# Reshaping a nanobody for a DUF2582 protein

The target is the winged helix-turn-helix protein DUF2582 from Fusobacteriota.

Target sequence: MKYSFEMIGNNAGIIWKTLADKPKQSIVELEKETKLKRDEILLALGWLIKEDKLTYEKIGRGIKFYLK

Starting nanobody, numbered sequentially along the chain: QVQLVESGGGLVQAGGSLRLSCAASGRTSGILAVGWFRQAPGKEREFVAAIFTFFSGTYYADSVKGRFTISRDNAKNTVYLQMNSLKPEDTAVYYCAANLGKPGTLSSEEIYDYWGQGTQVTVSS

Here is the predicted structure of the unmutated complex.
């Protein structure tokens, strides 16, 4: 039970602000920018997708996320 | 750079209602969540409720669920706490607080960067 709904939502807000400032980030870049763990970032990205705030594109073998 | 001002406190009989307001000014675009906390004399400050400013989601302490409702008016940069069915144990100074990006749980005081000065709520029997 490390991941409460309120904590995931808060982390989604952190990712939102990060992408507003620096668009098109990979998960590795988000780890560096936010200091959140990979699991926390993945859950927060899922939240943003559910909220229709997020899209992504494939660049090479990687994926970059950005705000709609 | 963010200022928060609470209003709407006062004296009310048990069973009554009050609506608190938390008006934000300054650089409000960075606020991710607003929380309400309260502190009764001689007690530690405790979480009451929180709301996200950009997303769906409201959260309540168990002691207030079903009685209190948090809401927001983003056009006015204001968060409201509707307090119904008030009890003497709800007597406290109520503080609003703004989270601007610190990670953590919305019920944790440590994630809030700016705090209001508080408004007194007194519930008499």
């Amino acid at each position: 039970m490390k991941y409460s709904f309120e904590m995931i939502g808060n982390n989604a807000g952190i990712i939102w602000k990060t992408l507003a400032d620096k668009p098109k980030q990979s998960i590795v870049e988000l780890e560096k920018e936010t200091k959140l763990k990979r699991d926390e970032i993945l859950l927060a990205l899922g939240w943003l997708i559910k909220e229709d705030k997020l899209t992504y594109e494939k660049i090479g073998r990687g994926i970059k996320f950005y705000l709609k | 750079q963010v200022q928060l001002v609470e209003s709407g406190g006062g004296l009310v009989q048990a069973g009554g209602s009050l609506r608190l307001s938390c008006a934000a000014s300054g650089r409000t675009s960075g606020i991710l969540a607003v929380g309400w906390f309260r502190q009764a004399p001689g007690k530690e400050r405790e979480f009451v409720a929180a709301i996200f400013t950009f997303f769906s989601g409201t959260y309540y302490a168990d002691s207030v669920k079903g009685r209190f409702t948090i809401s927001r008016d983003n056009a006015k940069n204001t968060v409201y706490l509707q307090m119904n069915s008030l009890k003497p144990e709800d007597t406290a100074v109520y503080y609003c607080a703004a989270n601007l990006g610190k990670p953590g749980t919305l019920s944790s005081e440590e994630i809030y960067d700016y705090w209001g000065q508080g408004t007194q709520v007194t519930v008499s029997s």

All structures and binding effects here come from computation, not measurement.

## 1. Asparagine in place of Thr58

Should the binder carry asparagine in place of Thr58, recognition of the target is predicted to stay about the same. This swaps one small polar side chain for another in the CDR2 loop. Neither version settles convincingly onto the target, so there are no contacts to compare, and the starting design remains the current lead.

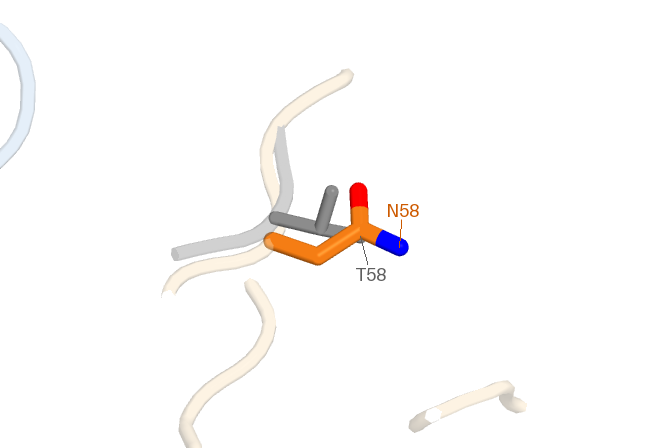
Asparagine (orange) in place of Thr58 (gray), with no target residues, elsewhere blue, near enough to show. Dashes in these pictures mark polar contacts in a single prediction; the text counts only contacts that most of the models share.

## 2. Glycine in place of Leu106

Glycine in place of Leu106 probably tightens binding, the prediction says. The nanobody now takes a definite position, with the backbone of this CDR3 residue hydrogen-bonding to the target's Glu6. Shedding the leucine side chain may let the loop approach more closely or bend more freely. This variant becomes the current lead.

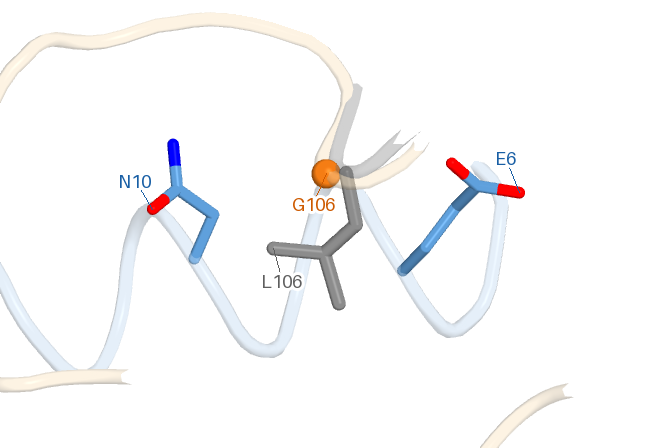
Glycine in place of Leu106, beside target Glu6 and Asn10.

## 3. Arginine in place of Asn99

According to the prediction, arginine in place of Asn99 makes the binder far worse at holding the target. The CDR3 asparagine hydrogen-bonds to the target's Asn10, whereas the variant has no dependable binding position. A long, charged side chain may not fit where the short amide sits. Asn99 stays.

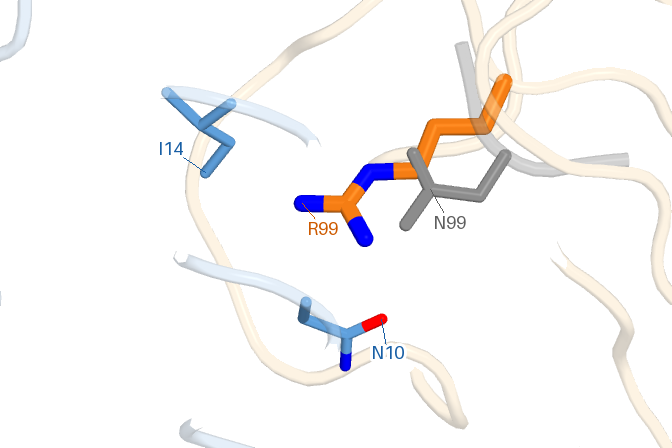
Arginine in place of Asn99, near target Asn10 and Ile14.

## 4. Asparagine in place of Gly104

When asparagine is introduced in place of Gly104, the modelled complex is much weaker. This CDR3 glycine makes a backbone hydrogen bond to the target's Asn10, and with the replacement the whole docking arrangement becomes uncertain. The loop plausibly needs glycine's compactness or flexibility to present its backbone, and the current lead keeps it.

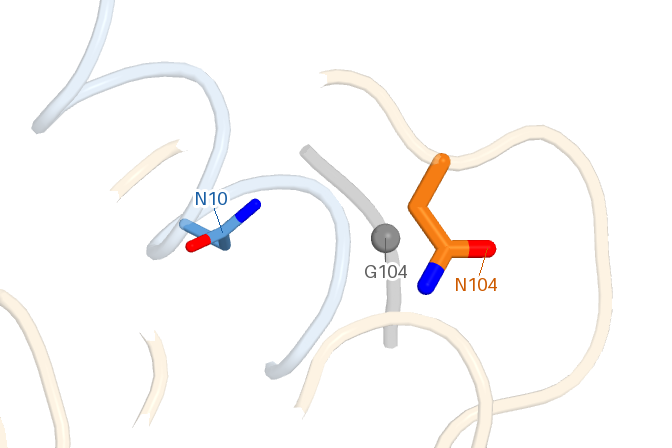
Asparagine in place of Gly104, next to target Asn10.

## 5. Tyrosine in place of Gly106

Relative to the current lead, tyrosine in place of Gly106 greatly weakens the predicted association. Glycine offers its backbone to the target's Glu6, while tyrosine, like the original leucine, leaves the binder without a clear placement. Together, these results suggest that this part of CDR3 has little room for bulk. Gly106 stays.

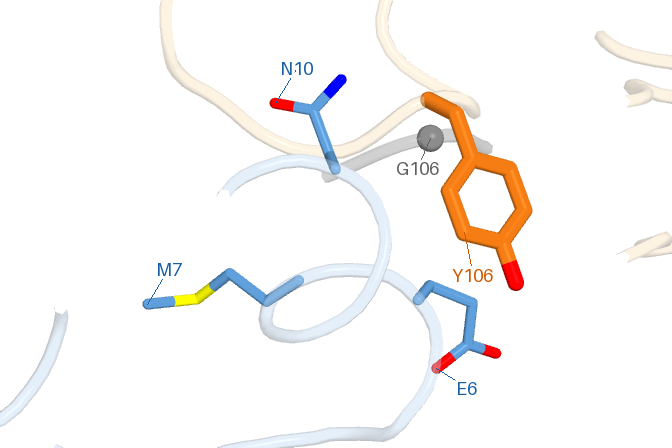
Tyrosine in place of Gly106, with target Glu6, Met7 and Asn10.

## 6. Asparagine in place of Thr58, alongside Gly106

Should asparagine stand in place of Thr58 now that Gly106 is present, recognition is expected to improve. Either residue only grazes the target's Phe5, so local contacts do not explain the gain, although the binder's Gly30 picks up a backbone hydrogen bond to target Lys17. A replacement that is neutral in one setting can matter in another. This variant becomes the current lead.

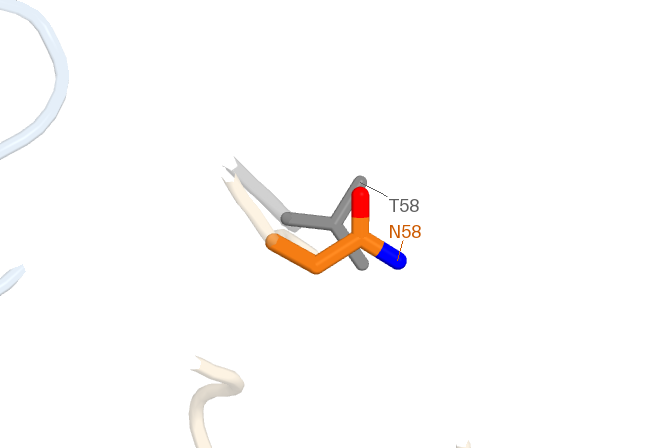
Asparagine in place of Thr58, with no target residue close enough to draw.

## 7. Leucine in place of Ala33

Leucine in place of Ala33 probably loosens binding, judging by the computed result. Neither CDR1 residue keeps in contact with the target, so the effect looks indirect. The binder's Phe54 gains a backbone hydrogen bond to target Lys53. In CDR3, however, Asn99 loses its hydrogen bond to target Asn10, while Thr105 stops resting against target Glu6 and Ser107 stops hydrogen-bonding to it. The variant is set aside.

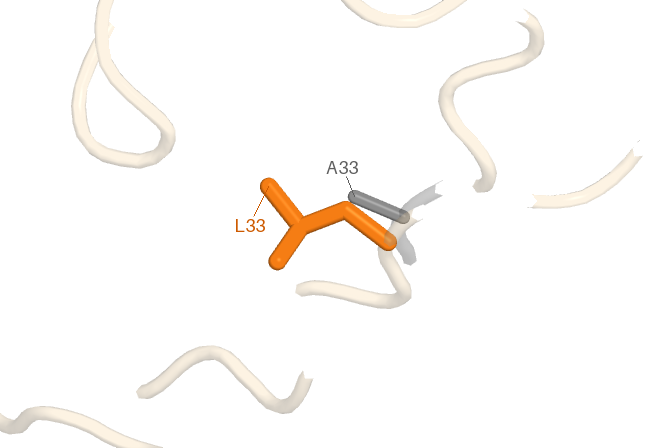
Leucine in place of Ala33, with no target residue within drawing range.

## 8. Replacements at binder positions 30, 33, 53 and 54

According to the prediction, combining arginine in place of Gly30, leucine in place of Ala33, serine in place of Thr53 and leucine in place of Phe54 makes the binder better at holding the target.

In CDR2, Leu54 keeps phenylalanine's contact with target Trp16 but not with Lys17, and neighbouring Phe55 now leans against target Lys53. The binder's Arg30, Leu33 and Ser53 make no lasting contact. The hydrogen bonds from Gly30 to target Lys17 and from Asn99 to target Asn10 disappear, and the binder's Leu32 no longer lies against target Ile14 and Lys17.

These changes do not readily explain the gain, and no single replacement can be credited. All four enter the current lead, including Leu33, which is unfavorable alone.

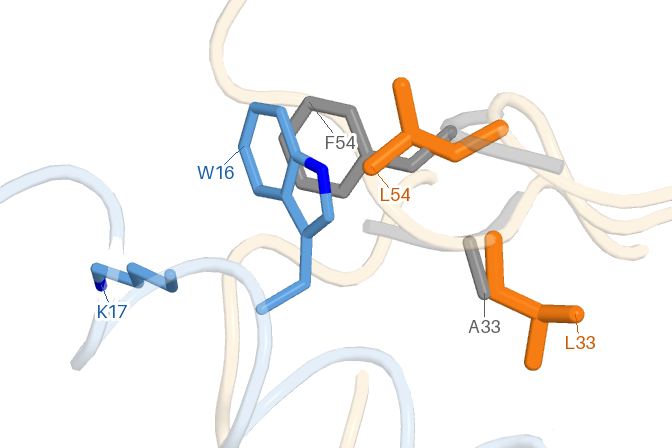
Leucines in place of Phe54 and Ala33, with target Trp16 and Lys17.

## 9. Phenylalanine in place of Leu32

When phenylalanine goes in place of Leu32, the computed complex is far weaker. The CDR1 leucine sits against the target's Gly13, where the absence of a side chain exposes the helix backbone. A larger, rigid ring may fit this spot poorly, though the variant's placement is too uncertain to tell. Leu32 stays.

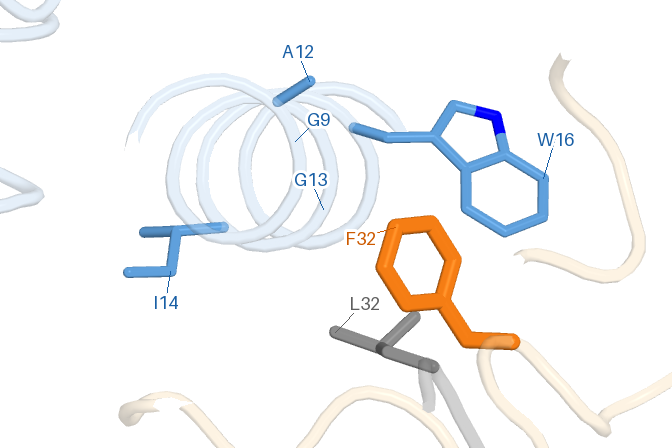
Phenylalanine in place of Leu32, facing target Gly9, Ala12, Gly13, Ile14 and Trp16.

## 10. Replacements at binder positions 105, 109 and 111

Relative to the current lead, proline in place of Thr105, proline in place of Glu109 and serine in place of Ile111 together sharply weaken the predicted association.

Pro105 sits more snugly against target Glu6 and Met7 than threonine does, and the binder's Ser107 gains a hydrogen bond to that glutamate. Position 109 has no stable contact either way, and Ser111 gives up only a glancing touch on target Asn10. The contacts therefore do not account for the drop. The prolines might constrain CDR3 unfavorably, but neither is tested alone. None of the three is kept.

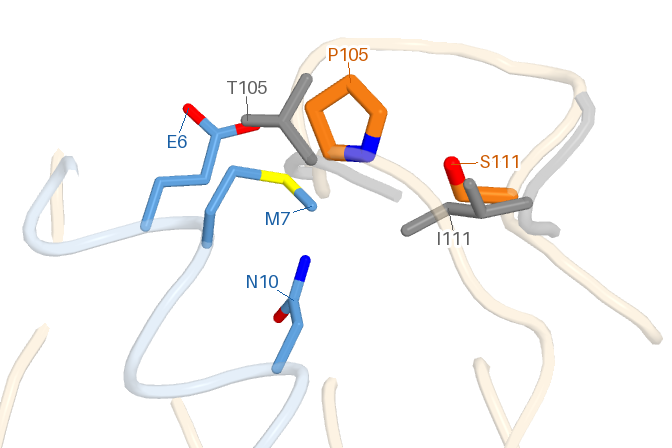
Proline in place of Thr105 and serine in place of Ile111, with target Glu6, Met7 and Asn10.

## 11. Replacements at binder positions 52, 54 and 55

Should CDR2 carry leucine in place of Phe52, aspartate in place of Leu54 and tyrosine in place of Phe55, recognition is predicted to deteriorate severely.

In the current lead, these residues cover a largely nonpolar surface. Phe52 meets target Phe5, Gly9 and Trp47; Leu54 meets target Trp16; and Phe55 nestles among target Ala12, Gly13, Trp47, Leu48, Glu51 and Lys53. The variant has no reliable placement and is dropped. Removing a ring, adding a charge or burying a hydroxyl could each contribute.

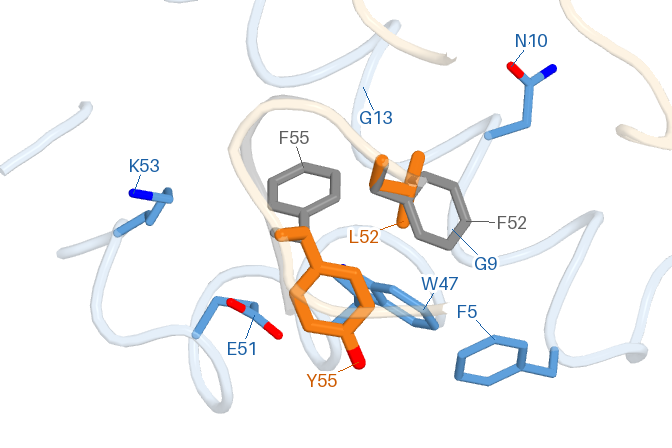
Tyrosine in place of Phe55 and leucine in place of Phe52, overlaid on the earlier design's pose near target Phe5, Gly9, Gly13, Trp47 and Glu51.

## 12. Glutamate in place of Phe52

Glutamate in place of Phe52 probably leaves the binder holding on far less tightly, as modelled. The ring that lies against target Phe5, Gly9 and Trp47 gives way to a carboxylate, and no convincing complex forms. A charged group is costly to pull out of water and is likely a poor match for this aromatic patch. Phe52 stays.

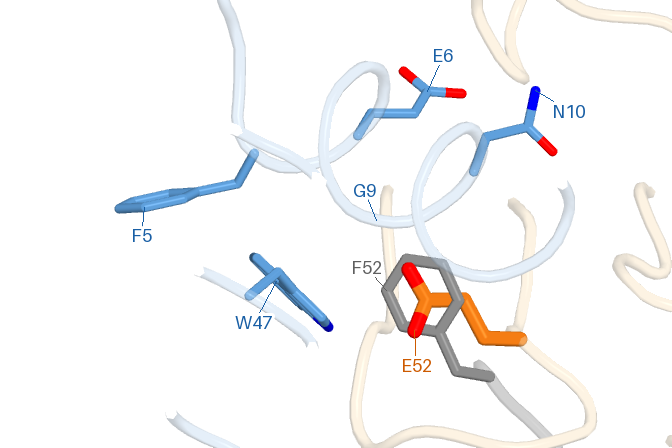
Glutamate in place of Phe52, with target Phe5, Glu6, Gly9, Asn10 and Trp47.

## 13. Replacements at binder positions 54, 56 and 111

According to the prediction, isoleucine in place of Leu54, histidine in place of Ser56 and valine in place of Ile111 together make the binder better at holding the target.

Like serine, His56 hydrogen-bonds to target Glu51 through both backbone and side chain, but it also presses against that glutamate. Ile54 preserves the contact with target Trp16, which the binder's Leu32 now reaches too. Val111 loses a faint contact with target Asn10. Closer packing with the hydrogen bonds intact may explain the gain, though the individual contributions cannot be separated. This variant becomes the current lead.

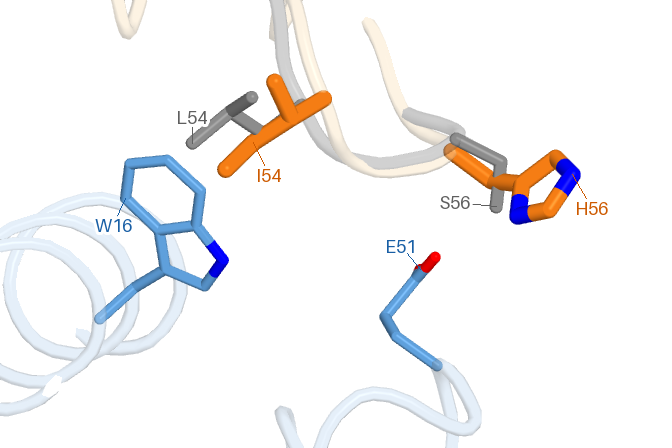
Histidine in place of Ser56 and isoleucine in place of Leu54, with target Trp16 and Glu51.

## 14. Aspartate in place of Ile54

When aspartate is introduced in place of Ile54, the predicted complex is much weaker, and its geometry is no longer well defined. Phenylalanine, leucine and isoleucine at this position all rest on the target's Trp16. A short, charged side chain presumably cannot offer that indole ring the same nonpolar surface. Ile54 stays.

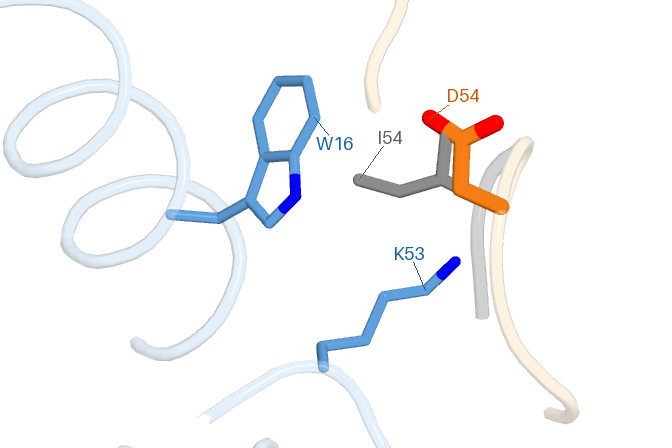
Aspartate in place of Ile54, overlaid on the earlier design's pose beside target Trp16 and Lys53.

## 15. Replacements at binder positions 32, 54, 55 and 105

Relative to the current lead, phenylalanine in place of Leu32, leucine in place of Ile54, isoleucine in place of Phe55 and valine in place of Thr105 greatly weaken the computed association.

Ile55 still reaches target Trp47 and Glu51 and adds Gly9, but loses Ala12, Gly13 and Leu48. Phe32 keeps target Gly13 and lets go of Trp16. Elsewhere, the binder's Phe52 parts from target Trp47, and its Arg30 comes close to the similarly positive target Lys17. These changes appear to outweigh Leu54's continued contact with target Trp16 and Val105's closer fit against target Glu6 and Met7. The current lead is unchanged.

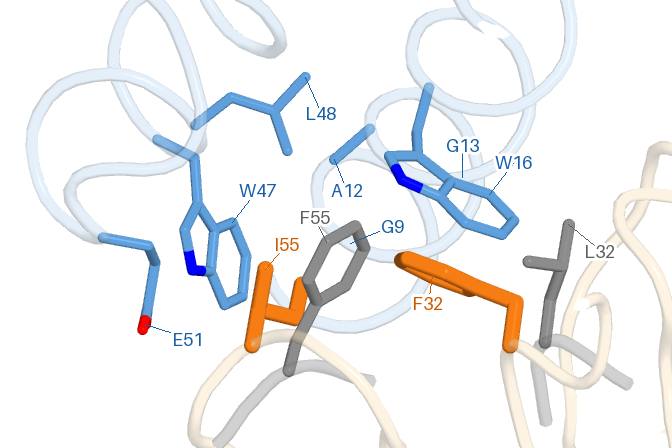
Isoleucine in place of Phe55 and phenylalanine in place of Leu32, among target Gly9, Ala12, Gly13, Trp16, Trp47, Leu48 and Glu51.

## 16. Replacements at binder positions 52, 58, 59 and 103

Should the binder take isoleucine in place of Phe52, arginine in place of Asn58, valine in place of Tyr59 and serine in place of Pro103, recognition is expected to deteriorate badly.

Two CDR2 rings disappear: Phe52, which covers target Phe5, Gly9 and Trp47, and Tyr59, which lies along target Phe5 and Glu6. Asn58 only brushes target Phe5, as Pro103 does target Asn10 and Ile14. Lost aromatic surface is thus a plausible cause, but the variant cannot be placed reliably enough to check. It is not kept.

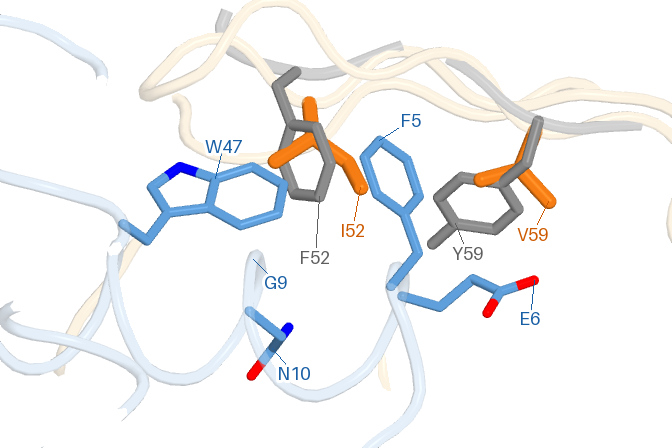
Isoleucine in place of Phe52 and valine in place of Tyr59, overlaid on the earlier design's pose with target Phe5, Glu6, Gly9, Asn10 and Trp47.

## What this target wants from a binder

The best design overall is variant 13, which has a confidently modelled interface and is predicted to bind far better than the starting nanobody. It differs from the start by Arg30, Leu33, Ser53, Ile54, His56, Asn58, Gly106 and Val111.

Final sequence: QVQLVESGGGLVQAGGSLRLSCAASGRTSRILLVGWFRQAPGKEREFVAAIFSIFHGNYYADSVKGRFTISRDNAKNTVYLQMNSLKPEDTAVYYCAANLGKPGTGSSEEVYDYWGQGTQVTVSS

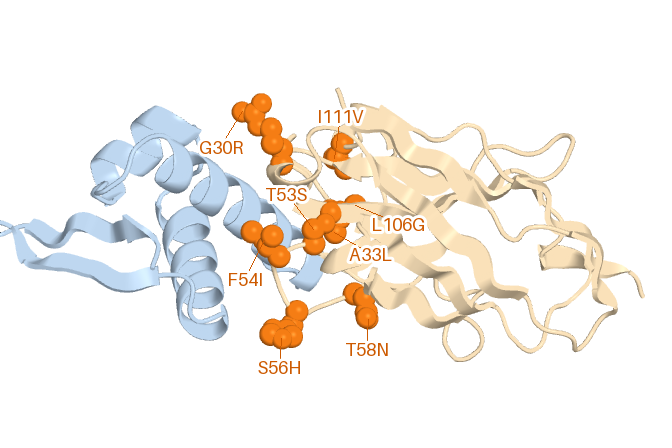
The whole final complex, with the target pale blue, the binder pale orange and side chains that differ from the start as orange spheres.

The predictions favor a hydrophobic CDR2 laid across the target's helices. Aromatic rings carry much of the interface: Phe52 against target Phe5, Gly9 and Trp47; Phe55 against target Ala12, Gly13, Trp47, Leu48 and Glu51; and Tyr59 against target Phe5 and Glu6. The case for Phe55 and Tyr59 is less direct, since neither is replaced alone. Aliphatic side chains at binder positions 32 and 54 suit the surface around target Trp16.

Around this core, the predictions favor hydrogen bonds from His56 to target Glu51, and from the backbones of binder Leu100 and Gly104 to target Lys17 and Asn10, respectively. In CDR3, they prefer glycine at both 104 and 106.

They disfavor acidic residues at binder positions 52 and 54, arginine at 99, phenylalanine at 32 and added bulk at either of those glycines. They also reward retesting a replacement once the rest of the binder has changed: Asn58 is neutral and Leu33 unfavorable when first tried, yet both belong to the best design.